# A minibinder at the surface of an SCP2 domain

Target, an SCP2 domain-containing protein from Acidimicrobiales: MAQFLSEDWIEQAKAIREEYRGKAGDPPHAMKMNLNVKECPDGVGDGGVVEAHIDSTGEEMEMELGHLDSPELTVTLPYDVARSILVEGNPQAGMQAFMSGKIVVTGDMTKLMAMQNGAVDPVQLEIAGKIKDITDA

Starting minibinder: DDVDVEGDTPEQKRMRRRLRRKAYKFFAFIGVKPKNIDESLFTAFSVEELNIALSLLMLLYYIYFNLFN

The predicted pose of the binder on its target:
Amino acid sequence: MAQFLSEDWIEQAKAIREEYRGKAGDPPHAMKMNLNVKECPDGVGDGGVVEAHIDSTGEEMEMELGHLDSPELTVTLPYDVARSILVEGNPQAGMQAFMSGKIVVTGDMTKLMAMQNGAVDPVQLEIAGKIKDITDA
Amino acid sequence: DDVDVEGDTPEQKRMRRRLRRKAYKFFAFIGVKPKNIDESLFTAFSVEELNIALSLLMLLYYIYFNLFN
């Protein structure tokens, strides 16, 4: 069991992903984005922040810690909000958090809205279930 | 029953209904039962805000499903 977004959690999540190399679907579109998870608890992030970036412009998606210099989108949200949406499976809390200003998005909104064109893949749910199983309550 | 909002144009009303259908489909995919969905979410926002919120939600789940894996 590991705390959400801790180094141990990230390492275990990457190991789970390696089991599924070549089995997950393609990303819905090419995108470069930065992610900030703020107000992280002690032991998570640096100064209470986890910085990550996504680059899906190649054949496979890349996600690593740290930021791109020229992202198309930047998303910032509190740690507890990210956990509620993703680990606890509460998408409605996510919509409410956005509307109350807790989730901030800047950049190319066309790229953001293109996410609605993506297909969902049952393999993704299997991966999420395994990640939830290793995540502290 | 109807998510139409007074003051929306006919095009905005069609878009709100489309966004509601997409949201129900996505919530069902991640395991949220229709009876647990708060219908007020689809009328409390402008169509533009709802469109952004749903897209953002899909992005966050896409990141989670595909990235630290």

The site was a largely hydrophobic stretch of the target, formed by helices, strands and loops and rich in methionine. The binder laid its third helix along it, flanked by its first helix and connecting loops. All structures, and all gains, losses and neutral effects, were computed rather than measured. Each mutant was compared with the parent sequence, meaning the best design up to that point.

## The third helix and neighbouring loops

When leucine was introduced in place of Phe68, in the binder's tail, the predicted complex was about as tight as before. Phenylalanine had rested on target Ile10 and Met63, whereas leucine only grazed target Arg17 and Met63. The ring's packing therefore seemed dispensable.

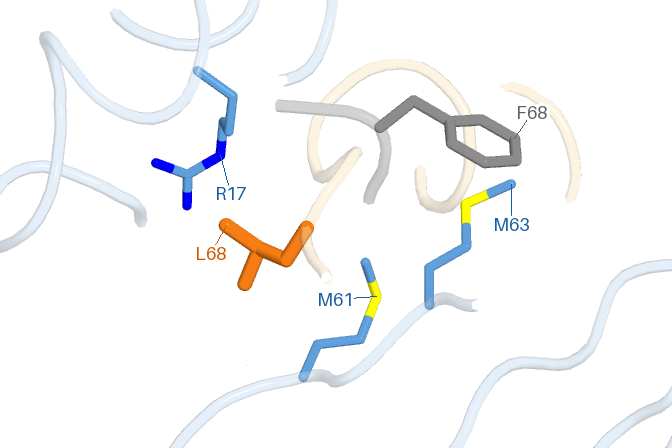
Leucine (orange) in place of Phe68 (gray, from the old binder laid onto the new pose), with target Arg17, Met61 and Met63 in blue. In every panel, a dashed line is a polar contact in that particular model; some don't hold up in repeat predictions, and the text doesn't count them.

The outcome of tryptophan in place of Leu56, in the third helix, was a large loss of predicted binding. Leucine had nestled among target Val75, Phe98, Ile103 and Val105. Tryptophan gave up the valines and met target Ile85 and Gly94 instead, suggesting that the indole was too bulky for leucine's pocket.

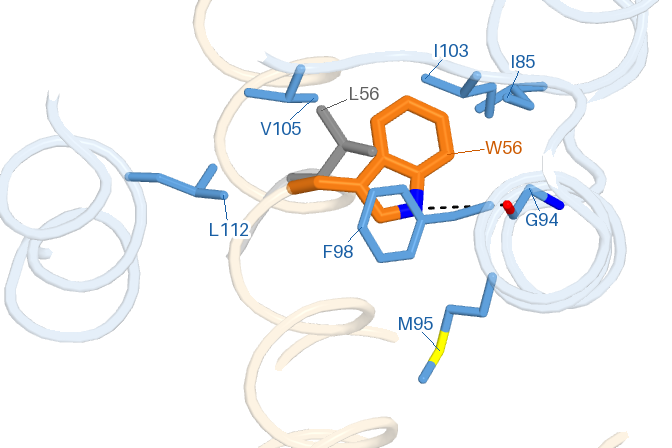
Tryptophan in place of Leu56, with target Ile85, Gly94, Phe98, Ile103 and Val105.

Introducing isoleucine in place of Tyr64, near that helix's end, brought a decline in modelled binding. It kept tyrosine's contacts with target Trp9, Leu86 and Ile131 but lost Ala128. The shorter side chain probably filled the space between these helices less completely.

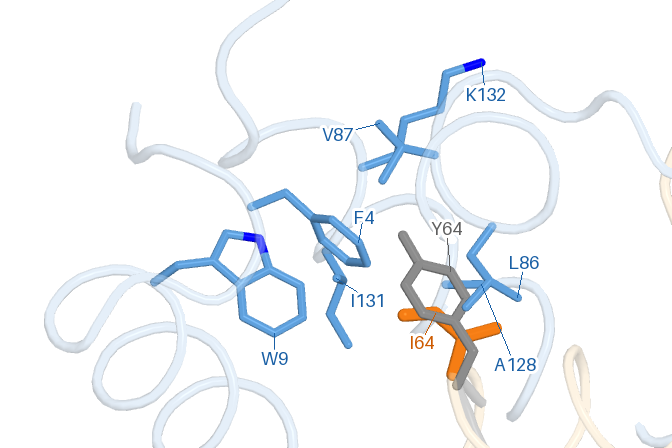
Isoleucine in place of Tyr64, with target Trp9, Leu86, Ala128 and Ile131.

For the mutant with aspartate in place of Asn36, predicted affinity stayed level with the parent sequence. This loop residue hydrogen-bonded to target Gln92 through its backbone, which either side chain allowed.

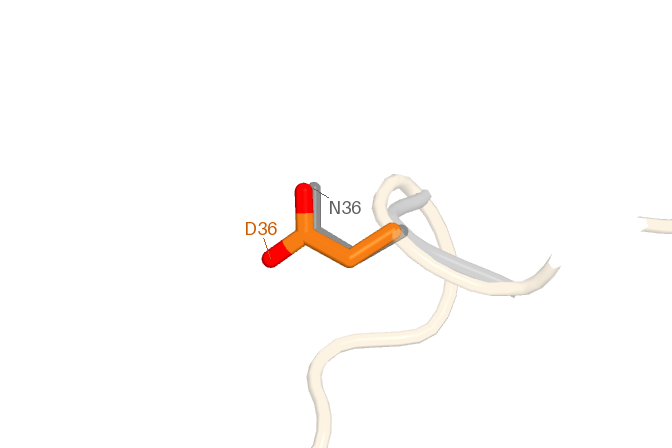
Aspartate in place of Asn36, with no target residue close enough to be drawn.

With methionine in place of Leu67, in the tail, the modelled complex was essentially no different in strength. Methionine kept the contact with target Met63, reached Leu5 and Trp9, and made a backbone hydrogen bond to Arg17. The added contacts did not explain the flat result.

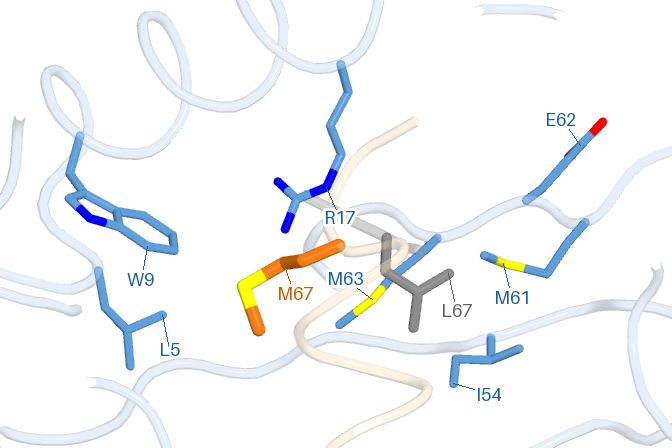
Methionine in place of Leu67, with target Leu5, Trp9, Arg17 and Met63.

Valine in place of Leu54 produced no real change in predicted binding. Both residues only brushed target Gln116, so this position on the third helix apparently had little to lose by shrinking.

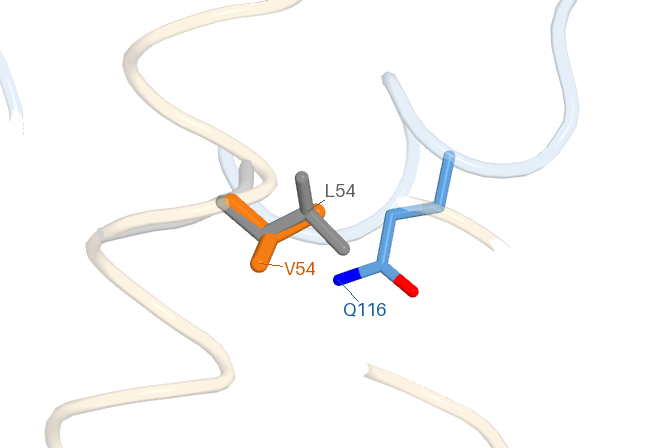
Valine in place of Leu54, beside target Gln116.

Introducing valine in place of Tyr61, farther along the helix, gave a steep decline in computed binding. Tyrosine had packed against target Ile85 and Leu86 and hydrogen-bonded to the Ile85 backbone. Valine scarcely reached Leu86. Ring and hydroxyl were removed together, so their shares of the loss could not be separated.

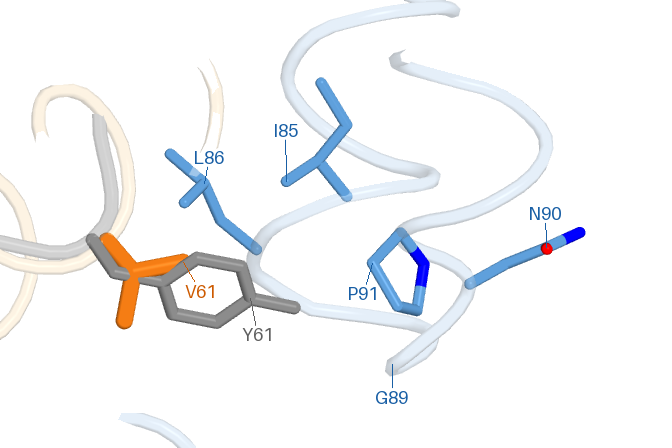
Valine in place of Tyr61, with target Ile85, Leu86 and Pro91.

For the mutant with valine in place of Ile63, also in the third helix, expected affinity held steady. Valine lost target Met33 but still covered Ile54 and Met63. A slightly smaller branched hydrophobe seemed sufficient against these strands.

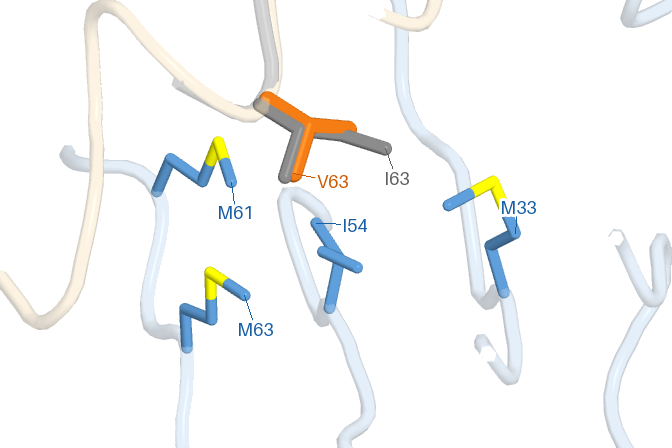
Valine in place of Ile63, with target Met33, Ile54 and Met63.

When valine was introduced in place of Ser55, the predicted complex was weaker. Both packed against target Leu112 and Met113, but serine's hydrogen bond to target Gln116 became a simple packing contact. Binder Asn51, a helical turn away, also lost its hydrogen bonds to Gln116. The hydroxyl probably supported a small polar network that a methyl group could not.

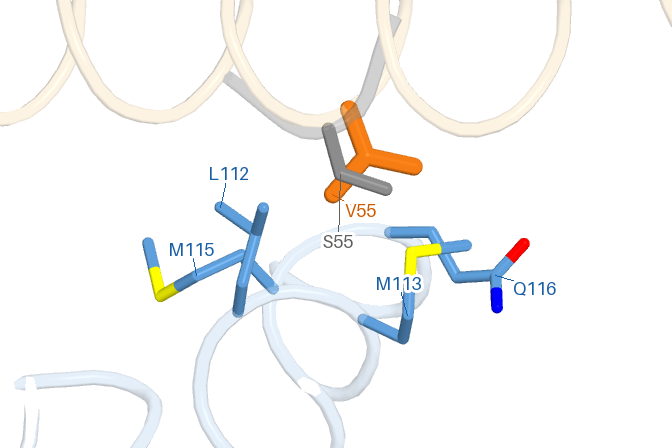
Valine in place of Ser55, with target Leu112, Met113 and Gln116.

## The first helix and the following loop

The outcome of methionine in place of Phe29, in the first helix, was a loss of predicted binding. The ring had spanned target Val120, Asp121 and Leu125, while methionine reached only Val120. Binder Tyr64 also lost target Trp9 and Ile131, so the broad ring may have helped seat the binder as a whole.

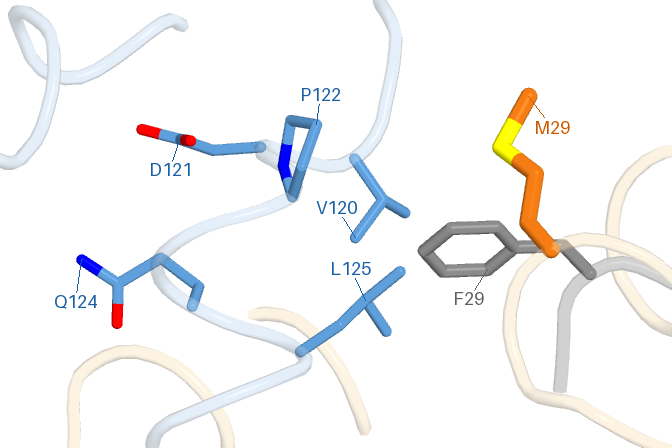
Methionine in place of Phe29, with target Val120, Asp121 and Leu125.

Introducing tryptophan in place of Asp38, in the loop, lowered modelled binding. Aspartate had made a backbone hydrogen bond to target Gln92. Tryptophan still bonded to Gln92 and added packing there and on target Pro91 and Met95. However, binder Phe27 lost Gln92 and binder Ile30 lost Pro91, suggesting that the indole displaced useful neighbours.

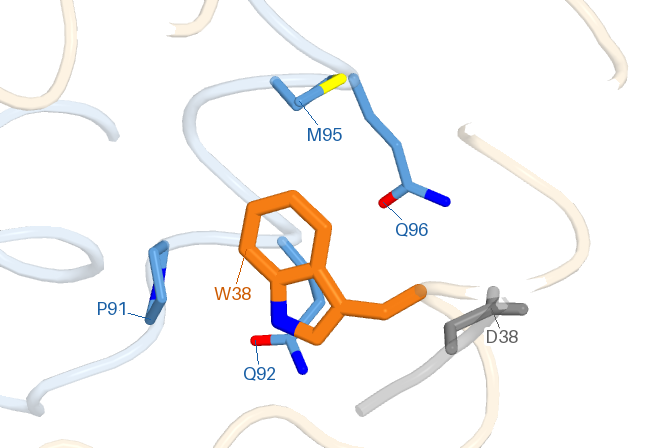
Tryptophan in place of Asp38, with target Pro91, Gln92 and Met95.

## Around the target's methionines

For the mutant with glutamine in place of Leu59, in the third helix, predicted affinity stayed level. Glutamine retained leucine's contacts with target Met31, Met33, Leu112 and Met115. The flexible, polarizable methionines may have accommodated a neutral amide of similar size.

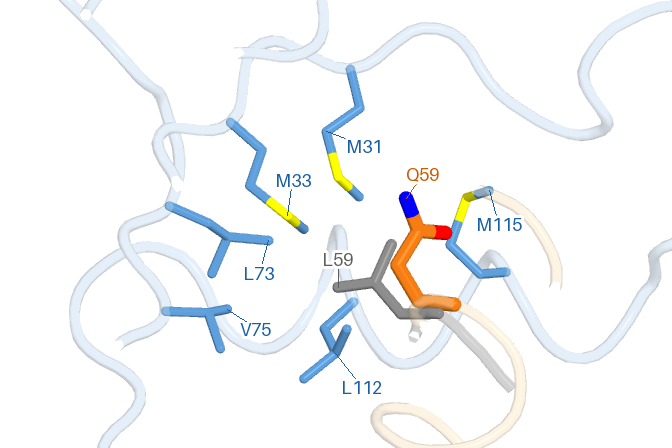
Glutamine in place of Leu59, with target Met31, Met33, Leu112 and Met115.

With phenylalanine in place of Leu19, in the first helix, the computed complex was about as tight as the parent's. Leucine had skimmed target Gln116, and phenylalanine skimmed target Met95. The position seemed too peripheral for extra bulk to matter.

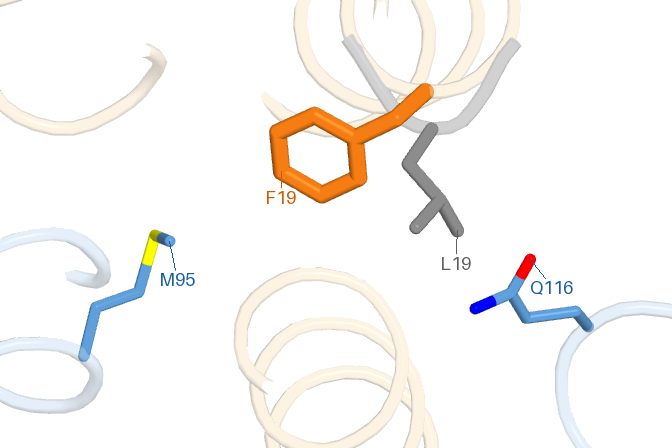
Phenylalanine in place of Leu19, with target Met95 and Gln116.

The outcome of arginine in place of Leu57, midway along the third helix, was a severe loss of predicted binding. Leucine had lain against target Pro91 and Met95. The mutant could not be placed reliably, so its contacts were unknown, but a long, charged side chain plausibly clashed with this nonpolar patch.

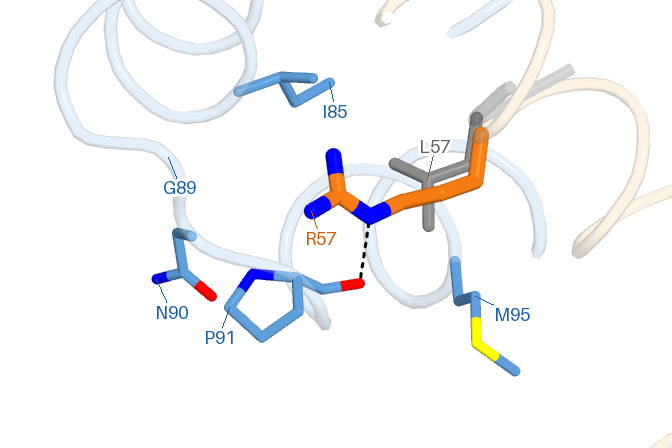
Arginine in place of Leu57, with target Ile85, Pro91 and Met95.

Introducing isoleucine in place of Leu57 gave an improvement in predicted binding. It kept target Pro91 and Met95 and added Gly94, while binder Phe27 and Leu41 gained Met95 and some other contacts lapsed. Branching nearer the backbone may have fitted the surface left open by the glycine. This mutant became the parent sequence.

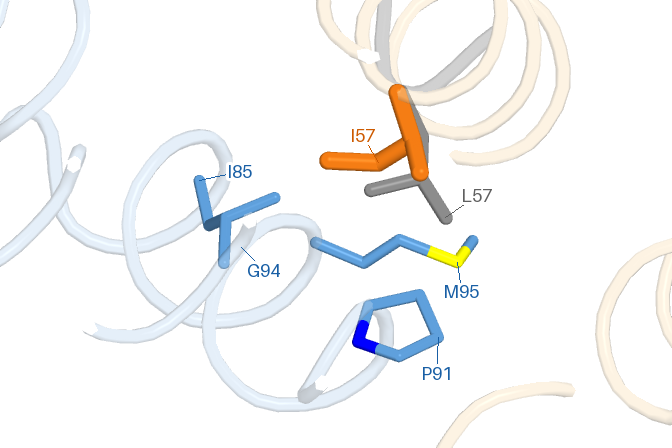
Isoleucine in place of Leu57, with target Pro91, Gly94 and Met95.

For the mutant with lysine in place of Leu59, modelled affinity fell relative to the new parent. Lysine kept target Met31 and Leu112 but lost Met33 and Met115, and binder Lys22 and Asn51 each lost a hydrogen bond to target Gln116. Since glutamine had been tolerated, charge or length was a likelier problem than polarity alone.

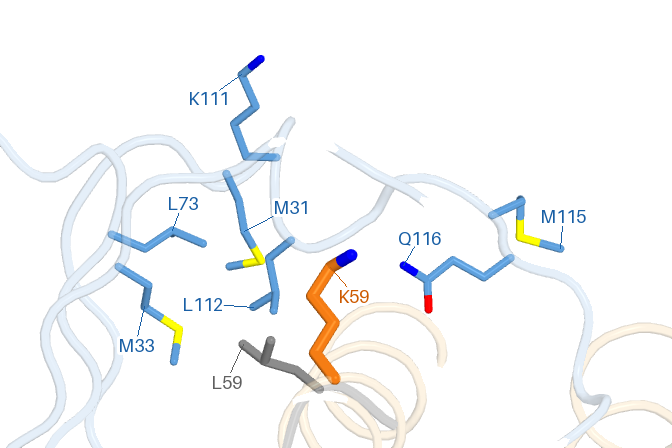
Lysine in place of Leu59, with target Met31, Met33, Leu112 and Met115.

When methionine was introduced in place of Phe45, in the loop before the third helix, the predicted complex was tighter. Phenylalanine had packed only on target Met99, whereas methionine also reached Phe98. Its flexible chain probably followed the surface better than a rigid ring. The mutation joined Ile57 in the parent sequence.

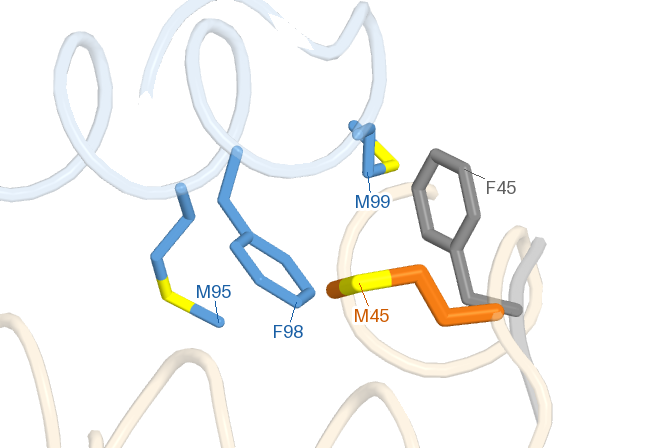
Methionine in place of Phe45, with target Met95, Phe98 and Met99.

The outcome of lysine in place of Ile63 was a loss of computed binding. Lysine kept target Ile54 but traded Met33 and Met63 for Met61 and Met115, and binder Tyr61 lost its hydrogen bond to the target Ile85 backbone. Valine had shed Met33 harmlessly, so the cost more likely came from putting a long, charged residue on a hydrophobic surface.

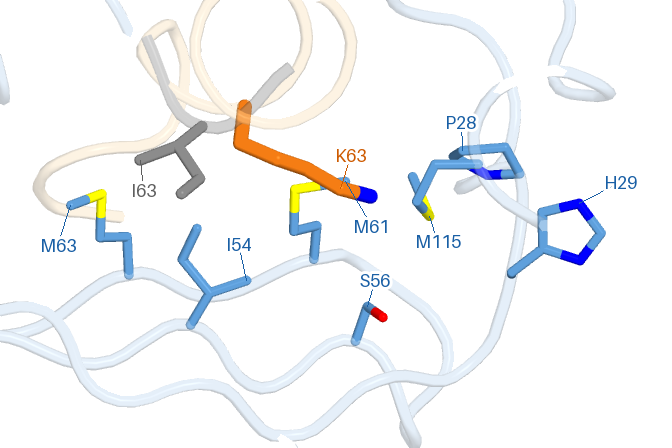
Lysine in place of Ile63, with target Ile54, Met61, Met63 and Met115.

## The whole interface

The best design carried isoleucine in place of Leu57 and methionine in place of Phe45. Its interface was modelled with confidence, and its predicted binding was far better than that of the starting design.

Final sequence: DDVDVEGDTPEQKRMRRRLRRKAYKFFAFIGVKPKNIDESLFTAMSVEELNIALSLIMLLYYIYFNLFN

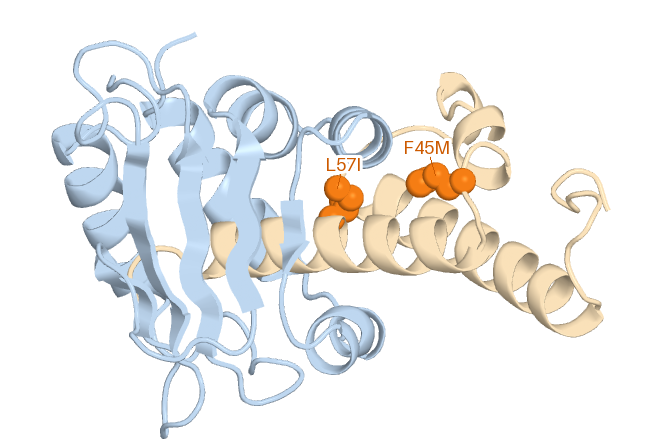
The final complex, with the target pale blue, the binder pale orange, and the changed side chains, Met45 and Ile57, as orange spheres.

The predictions favored a closely fitted, mostly hydrophobic third helix. Its main supports were Leu56 in the pocket beside target Phe98, Ile57 against target Pro91 and Gly94, Tyr61 reaching the target Ile85 backbone, and Tyr64 between target Trp9 and Ala128. Around these, they favored an aromatic ring at binder position 29, flexible methionine at 45, and serine at 55 to hydrogen-bond with target Gln116.

Binder position 59 accepted leucine or glutamine, and 63 accepted isoleucine or valine. Positions 19, 36, 54, 67 and 68 each tolerated the one alternative tried. The predictions argued against long, positively charged side chains at 57, 59 and 63, tryptophan at 38 or 56, and small aliphatic replacements for the tyrosines at 61 and 64.